The binder covers a largely helical face of a DUF1330 domain-containing protein, along with a few neighbouring strand residues. This surface mixes acidic and basic side chains with nonpolar patches.

Target sequence: MPKGYIIGHITVNDPEAYKEYIERDTPILLSHGARPIVRGGKAEVLEGETFERHVIFEFDSYEAALAAYNDPDYQEVAEIRRRTADSVILVVEGV

Starting design, an antibody Fv: VH: EVQLQQSGAELVKAGASVKLSCPASGLFGEFDAIHWVKQRPEQGLEWIGRILPQSGTTKFDPKFQGKATITADTSSNTAYLQLSSLTSEDTAVYYCARELDPLSMYWGQGTTLTVSS VL: DIQMTQSSSSFSVSLGDRVTITCKATEDVKAGLAWYQQKPGSAPRLLISGAKFLETGVPSRFSGSGSGKDYTLSITSLQTEDVATYYCQQSYSFPHTFGGGTKLEIK

Predicted complex (target, then binder):
Amino acid sequence: MPKGYIIGHITVNDPEAYKEYIERDTPILLSHGARPIVRGGKAEVLEGETFERHVIFEFDSYEAALAAYNDPDYQEVAEIRRRTADSVILVVEGV
Amino acid sequence: EVQLQQSGAELVKAGASVKLSCPASGLFGEFDAIHWVKQRPEQGLEWIGRILPQSGTTKFDPKFQGKATITADTSSNTAYLQLSSLTSEDTAVYYCARELDPLSMYWGQGTTLTVSS
Amino acid sequence: DIQMTQSSSSFSVSLGDRVTITCKATEDVKAGLAWYQQKPGSAPRLLISGAKFLETGVPSRFSGSGSGKDYTLSITSLQTEDVATYYCQQSYSFPHTFGGGTKLEIK
Repeated sequence: MPKGYIIGHITVNDPEAYKEYIERDTPILLSHGARPIVRGGKAEVLEGETFERHVIFEFDSYEAALAAYNDPDYQEVAEIRRRTADSVILVVEGV
Repeated sequence: EVQLQQSGAELVKAGASVKLSCPASGLFGEFDAIHWVKQRPEQGLEWIGRILPQSGTTKFDPKFQGKATITADTSSNTAYLQLSSLTSEDTAVYYCARELDPLSMYWGQGTTLTVSS
Repeated sequence: DIQMTQSSSSFSVSLGDRVTITCKATEDVKAGLAWYQQKPGSAPRLLISGAKFLETGVPSRFSGSGSGKDYTLSITSLQTEDVATYYCQQSYSFPHTFGGGTKLEIK
């Protein structure tokens, strides 16, 4: 079965508040089966516009990844990210 | 492998101050945190506070505001806990614990502080 | 502050028992809960994070469960090396409070 991925591209504007988001989102994502495979690792932008922080969470399916994003508890916590960072968040199915 | 090597045992007189060190292996990541935890003899664990070494920001349990100061030096990769106006209630083992991004937690061996009158 | 209560300060147990340790929060901690094992003279050891996720190197006889305010650590087939004090800790809200600890003793 193809895996599902939440991919995030983020530029953090308020690091202390963003740390709170990290602490609160992680248990929720883990409860949906998330496996962090990229979380703020070293990155170099080779073409195009830039975000500073990149995350990839792997899930057992596209639907599992989407369910994690749509979890009301996650959405409440995600408001911290929205006010403390600029971000693009997407769900992608793997091969 | 991440390791924390806490400073050695301290015997300090009441009323003085002490600064405990927590040198870490490897550089602090952007969202790494150093936590400090107190454990009095034969008692439970108390969270004192934490620092994000890269930003210098801290959070404390209100019980320790005014008693504890937490700092970090990113050039030496070391966090510190300073305790002021020591009393017998400060006699305890003090642990530092490093939270990595992603969430991994590694504990130091603890520093025993004894406050003498 | 969120208070964490472990209902028993100690249990008398036998080798091979299934042991269940509970932890109750005064507010929903959204599975932001860890379990630690501590033996005398040693630092705490993280067993479980996120209420149910076993840390690397922790034997599979340990498991965690729960949600909201109510969390449980289970040990199946108790071994002699499992004799220790166990603490829960919430990390959902500052300050990151610990439970009072539950000590396991062999009867």

All structures and outcomes here are computed predictions about the interface, not measurements. Numbering runs sequentially along each chain. Binder residues are marked heavy or light, and the rest belong to the target. Each mutant is compared with the working design, the best so far.

## Mutant 1: heavy Arg50

How does proline in place of heavy Arg50 alter recognition of the target?

Result: Predicted recognition worsens greatly, and the mutation is dropped. In CDR-H2, the arginine forms salt bridges with target Glu16 and Glu23, despite lying near the positive Lys19. With proline, the model cannot settle on a reliable binding arrangement. Losing the charge and constraining the backbone may both contribute.

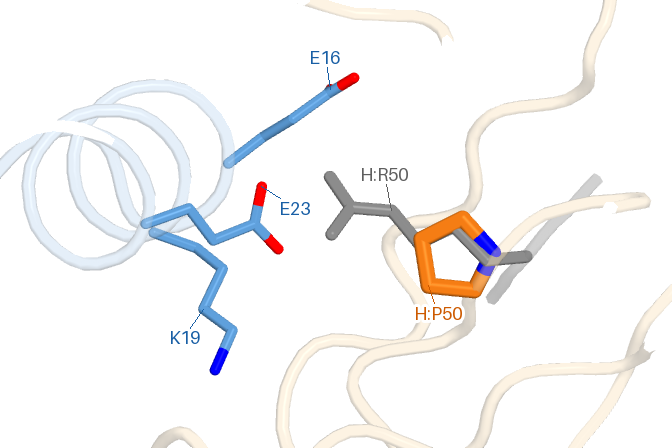
Proline (orange) in place of heavy Arg50 (gray), with target Glu16, Lys19 and Glu23 in blue. The close-ups each come from a single predicted structure, whose polar contacts are dashed; the discussion ignores those that don't recur across predictions.

## Mutant 2: heavy Leu103

With isoleucine in place of heavy Leu103, is the binder expected to bind worse?

Result: No, far better, and this becomes the working design. The CDR-H3 leucine rests on target Thr26, whereas isoleucine reaches Leu30 and Pro36. Branching nearer the backbone may suit this nonpolar patch.

Contacts also shift in CDR-H2. Heavy Lys59 gains a salt bridge with target Glu20, heavy Arg50 moves away from Glu16 and Lys19, and heavy Leu52 leaves Glu16. The benefit may therefore extend beyond local packing.

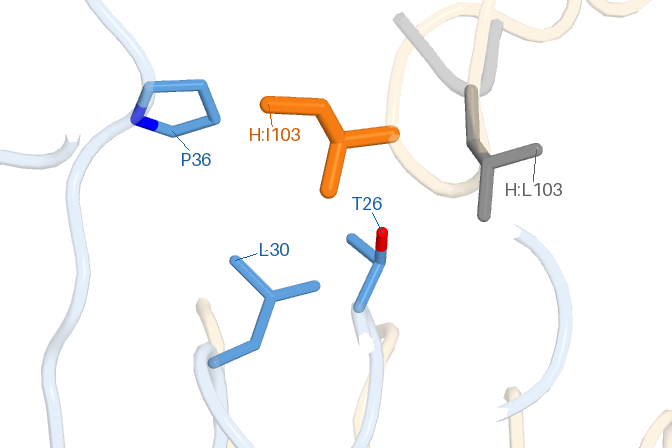
Isoleucine in place of heavy Leu103, with target Thr26, Leu30 and Pro36.

## Mutant 3: light Lys52

Does serine in place of light Lys52 make predicted binding tighter or looser?

Result: Tighter, and serine is carried forward. The CDR-L2 lysine lies against target Ser31, while serine only grazes Leu30 and Ser31. No new bond explains the gain, but a long, charged side chain may be costly to hold here without an acidic partner.

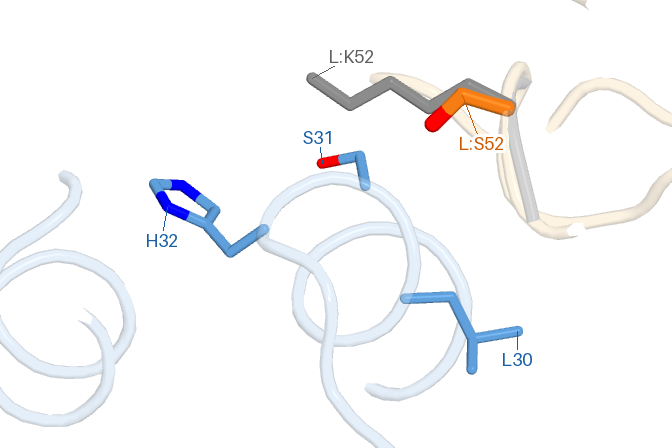
Serine in place of light Lys52, with target Leu30, Ser31 and His32.

## Mutant 4: light Ser93

True or false: with histidine in place of light Ser93, predicted binding falls below that of the working design.

Result: True, so serine stays. This CDR-L3 serine just brushes target Arg24, and histidine makes no lasting contact with the target. So small a change in contacts does not readily explain the decline.

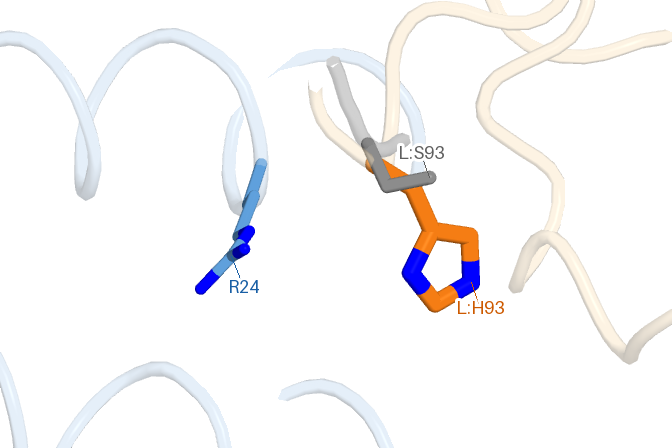
Histidine in place of light Ser93, with target Arg24.

## Mutant 5: heavy Asp101

Is predicted binding better, worse or the same with glutamate in place of heavy Asp101?

Result: About the same, and the working design is unchanged. From CDR-H3, either acid forms salt bridges with Arg39 and Arg53 on the target's strands. These flexible arginines apparently accommodate both lengths.

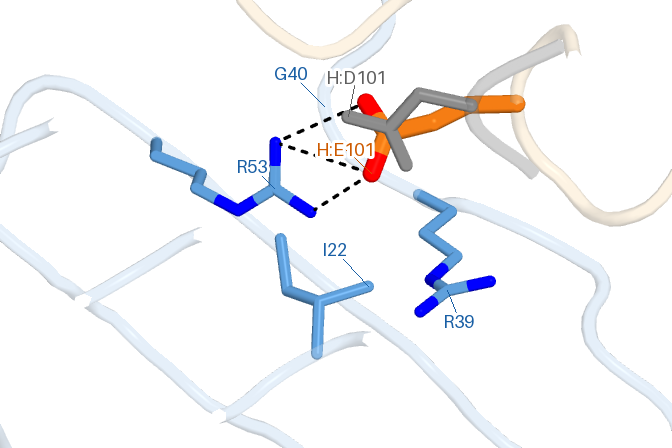
Glutamate in place of heavy Asp101, with target Ile22, Arg39, Gly40 and Arg53.

## Mutant 6: light Ser52

How does asparagine in place of light Ser52 affect recognition?

Result: Predicted recognition is essentially unchanged, so serine remains. Where serine makes only glancing contact, asparagine packs against target Ser31 and hydrogen-bonds to its backbone. The new bond may merely repay the cost of displacing water. Both short, neutral residues appear to suit this position better than lysine.

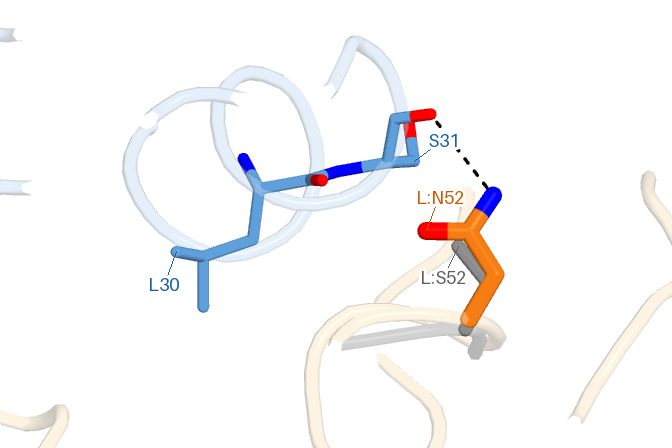
Asparagine in place of light Ser52, with target Leu30 and Ser31.

## Mutant 7: light Ser91

Is aspartate in place of light Ser91 predicted to weaken binding?

Result: Yes, and it is not kept. Both residues barely reach target Glu23 and Pro27 from CDR-L3, but aspartate brings a negative charge toward that glutamate, which is probably unfavorable.

Elsewhere, heavy Lys59 loses its salt bridge with target Glu20, and light Lys30 loses one with Glu76. Light Phe53 gains contact with target Pro36, and light Asp28 moves away from the like-charged Asp73, but these changes evidently do not compensate.

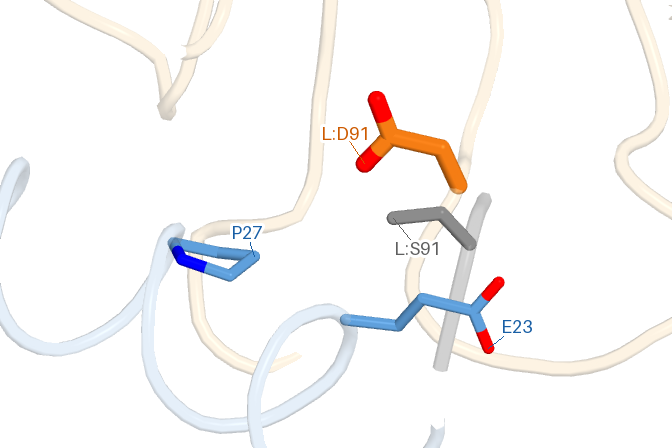
Aspartate in place of light Ser91, with target Glu23 and Pro27.

## Mutant 8: heavy Arg50, light Gly50 and Tyr92

Take tyrosine in place of heavy Arg50, tryptophan in place of light Gly50 and arginine in place of light Tyr92. Does this mutant bind more tightly or more loosely?

Result: Much more loosely, by prediction, and all three are discarded. Heavy Tyr50 gives up the salt bridge with target Glu23 and finds no stable partner. In CDR-L2, light Trp50 presses on target Glu23, Thr26, Pro27 and Leu30, where glycine hardly meets the helix.

In CDR-L3, light Arg92 trades packing and a backbone hydrogen bond with target Arg24 for a like-charge encounter. The bridge from heavy Lys59 to target Glu20 also disappears. Lost charge pairs, crowding and repulsion are all plausible causes, which this mutant cannot separate.

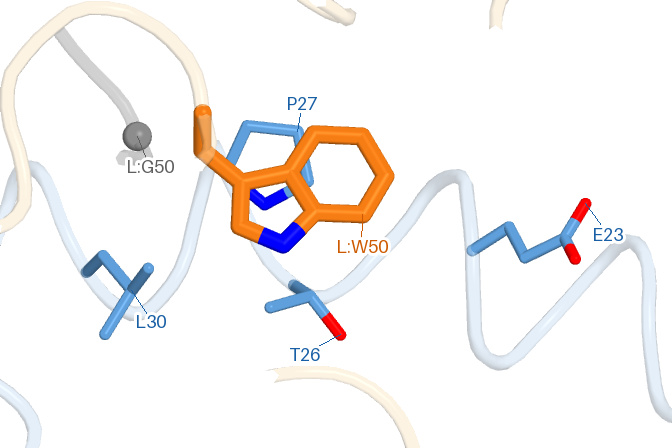
Tryptophan in place of light Gly50, with target Glu23, Thr26, Pro27 and Leu30.

## Mutant 9: heavy Gln54, Leu100 and Asp101

True or false: with glutamate in place of heavy Gln54, lysine in place of heavy Leu100 and glutamate in place of heavy Asp101, the binder no longer binds as well.

Result: False; it is predicted to bind better, and all three join the working design. Heavy positions 54 (CDR-H2) and 100 (CDR-H3) have no persistent target contact before or after. Heavy Glu101 keeps both arginine salt bridges and now also packs against target Arg39, while the backbone of heavy Pro102 gains a hydrogen bond to Arg39.

CDR-H3 may thus sit more snugly. Glutamate at heavy 101 makes little difference alone in mutant 5, so the credit belongs to the combination.

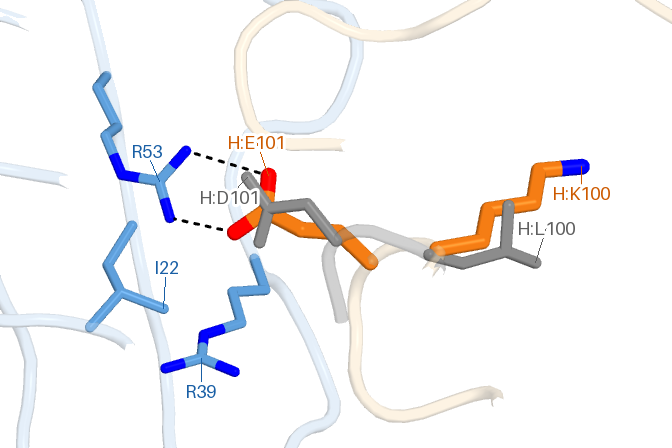
Glutamate in place of heavy Asp101 and lysine in place of heavy Leu100, with target Ile22, Arg39 and Arg53.

## Mutant 10: light Tyr92

Is histidine in place of light Tyr92 better, worse or the same for binding?

Result: About the same in the model, and tyrosine is retained. Histidine loses the packing against target Arg24 but preserves the backbone hydrogen bond, which suggests that the tyrosine ring's contact adds little.

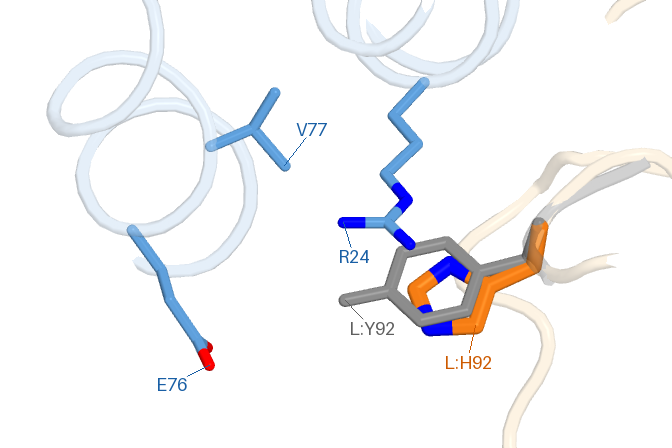
Histidine in place of light Tyr92, with target Arg24, Glu76 and Val77.

## Mutant 11: heavy Glu99

What does valine in place of heavy Glu99 do to recognition?

Result: Predicted recognition hardly changes, and glutamate stays. This CDR-H3 acid forms a salt bridge with target Lys19 but also sits near the negative Glu23. Valine only skims Lys19, removing an attraction and a repulsion that may roughly cancel.

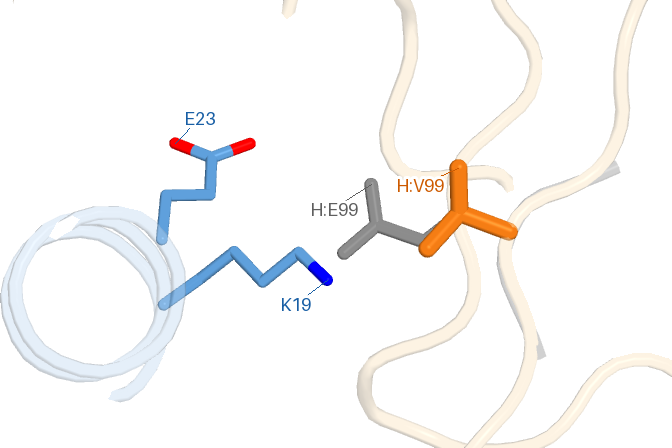
Valine in place of heavy Glu99, with target Lys19 and Glu23.

## Mutant 12: light Gly50

Will the binder do worse with proline in place of light Gly50?

Result: Yes, predicted binding is far worse, so glycine stays. Glycine lightly touches target Pro27, Leu30 and Ser31, while proline packs against Pro27 and Leu30. Light Lys30 loses its salt bridge with target Glu76, and light Asp28 draws away from Asp73. The added bulk may displace the light chain, and the rigid ring may also strain the loop.

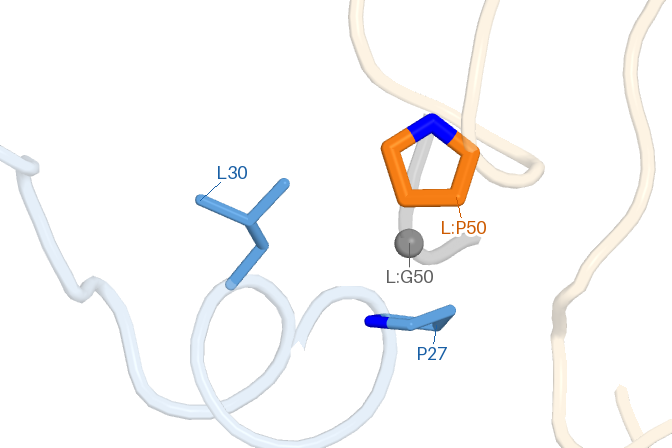
Proline in place of light Gly50, with target Pro27 and Leu30.

## Mutant 13: light Phe53

Does tyrosine in place of light Phe53 tighten or loosen binding?

Result: Neither; predicted binding is about equal, and phenylalanine is kept. Both CDR-L2 rings lie against target Leu30, and the added hydroxyl finds no new partner. The shared ring seems to supply the useful contact.

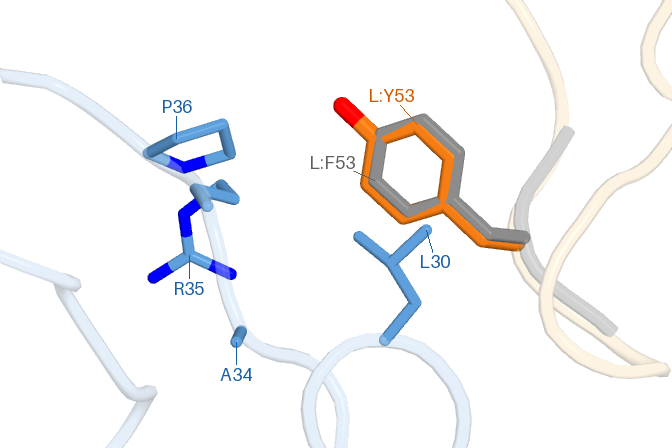
Tyrosine in place of light Phe53, with target Leu30, Ala34, Arg35 and Pro36.

## Mutant 14: heavy Phe31 and Ile103, light Gly50

True or false: tryptophan in place of heavy Phe31, tyrosine in place of heavy Ile103 and serine in place of light Gly50 together weaken binding.

Result: True, predicted binding is much weaker, and none is adopted. In CDR-H1, heavy Phe31 nestles among target Val12, Pro15, Tyr18, Lys19, Ile22 and Arg53. Tryptophan keeps the backbone hydrogen bond to Lys19 but loses Ile22 and Arg53.

Heavy Tyr103 exchanges target Pro36 for Thr26 and Leu30, and light Ser50 packs against Pro27 and Leu30 more closely than glycine does. Heavy Pro102 loses its Pro36 contact and Arg39 hydrogen bond, though heavy Leu52 regains Glu16. Three larger side chains may unseat the loops, but no single one can be blamed.

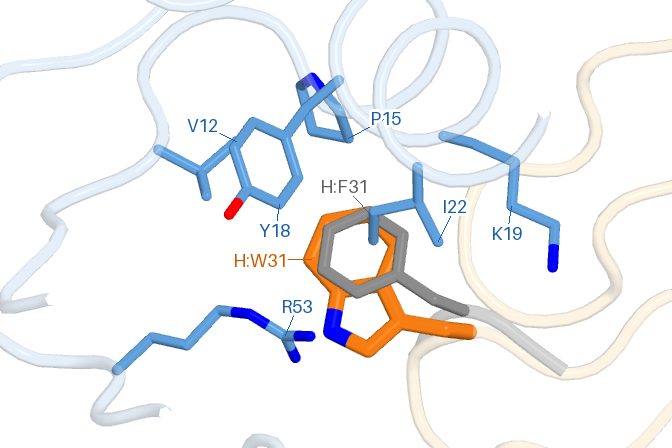
Tryptophan in place of heavy Phe31, with target Val12, Pro15, Tyr18, Lys19, Ile22 and Arg53.

## Mutant 15: light Gly50

On its own, is tryptophan in place of light Gly50 better, worse or the same?

Result: Predicted binding is far worse, and glycine remains. Tryptophan again replaces a faint contact with packing across target Glu23, Thr26, Pro27 and Leu30. Meanwhile heavy Arg50 and Lys59 lose their salt bridges with target Glu23 and Glu20, and heavy Thr57 leaves Glu16.

The ring probably wedges the partners out of alignment. This mutation could account for much of the loss in mutant 8, though it does not show that the other two are harmless.

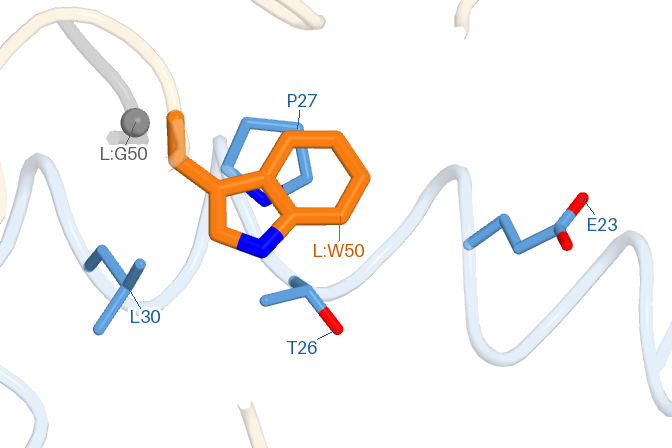
Tryptophan in place of light Gly50, with target Glu23, Thr26, Pro27 and Leu30.

## What the target wants

The best design is mutant 9, carrying heavy Glu54, Lys100, Glu101 and Ile103, and light Ser52. Its interface is modelled with confidence, and its predicted binding is far better than the starting design's.

Final design: VH: EVQLQQSGAELVKAGASVKLSCPASGLFGEFDAIHWVKQRPEQGLEWIGRILPESGTTKFDPKFQGKATITADTSSNTAYLQLSSLTSEDTAVYYCAREKEPISMYWGQGTTLTVSS VL: DIQMTQSSSSFSVSLGDRVTITCKATEDVKAGLAWYQQKPGSAPRLLISGASFLETGVPSRFSGSGSGKDYTLSITSLQTEDVATYYCQQSYSFPHTFGGGTKLEIK

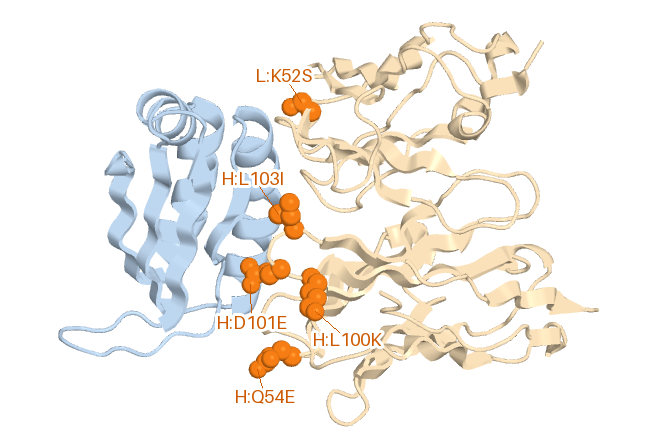
The final complex, with the target pale blue, the binder pale orange and side chains that differ from the start as orange spheres.

The predictions favor nonpolar packing framed by complementary charges. Heavy Phe31 covers the patch around target Tyr18 and Ile22, heavy Pro102 and Ile103 meet Pro36, and phenylalanine or tyrosine at light 53 covers Leu30. An acid at heavy 101 pairs with target Arg39 and Arg53, while heavy Arg50, heavy Lys59 and light Lys30 supply positive partners for Glu23, Glu20 and the Asp73 and Glu76 pair, respectively.

Near the target's Pro27 to Ser31 stretch, the models prefer glycine at light 50 and a short, neutral residue at light 52. They tolerate valine at heavy 99 and histidine at light 92. They disfavor proline at heavy 50, aspartate at light 91, histidine at light 93 and added bulk at light 50, where extra local contact repeatedly accompanies lost interactions elsewhere.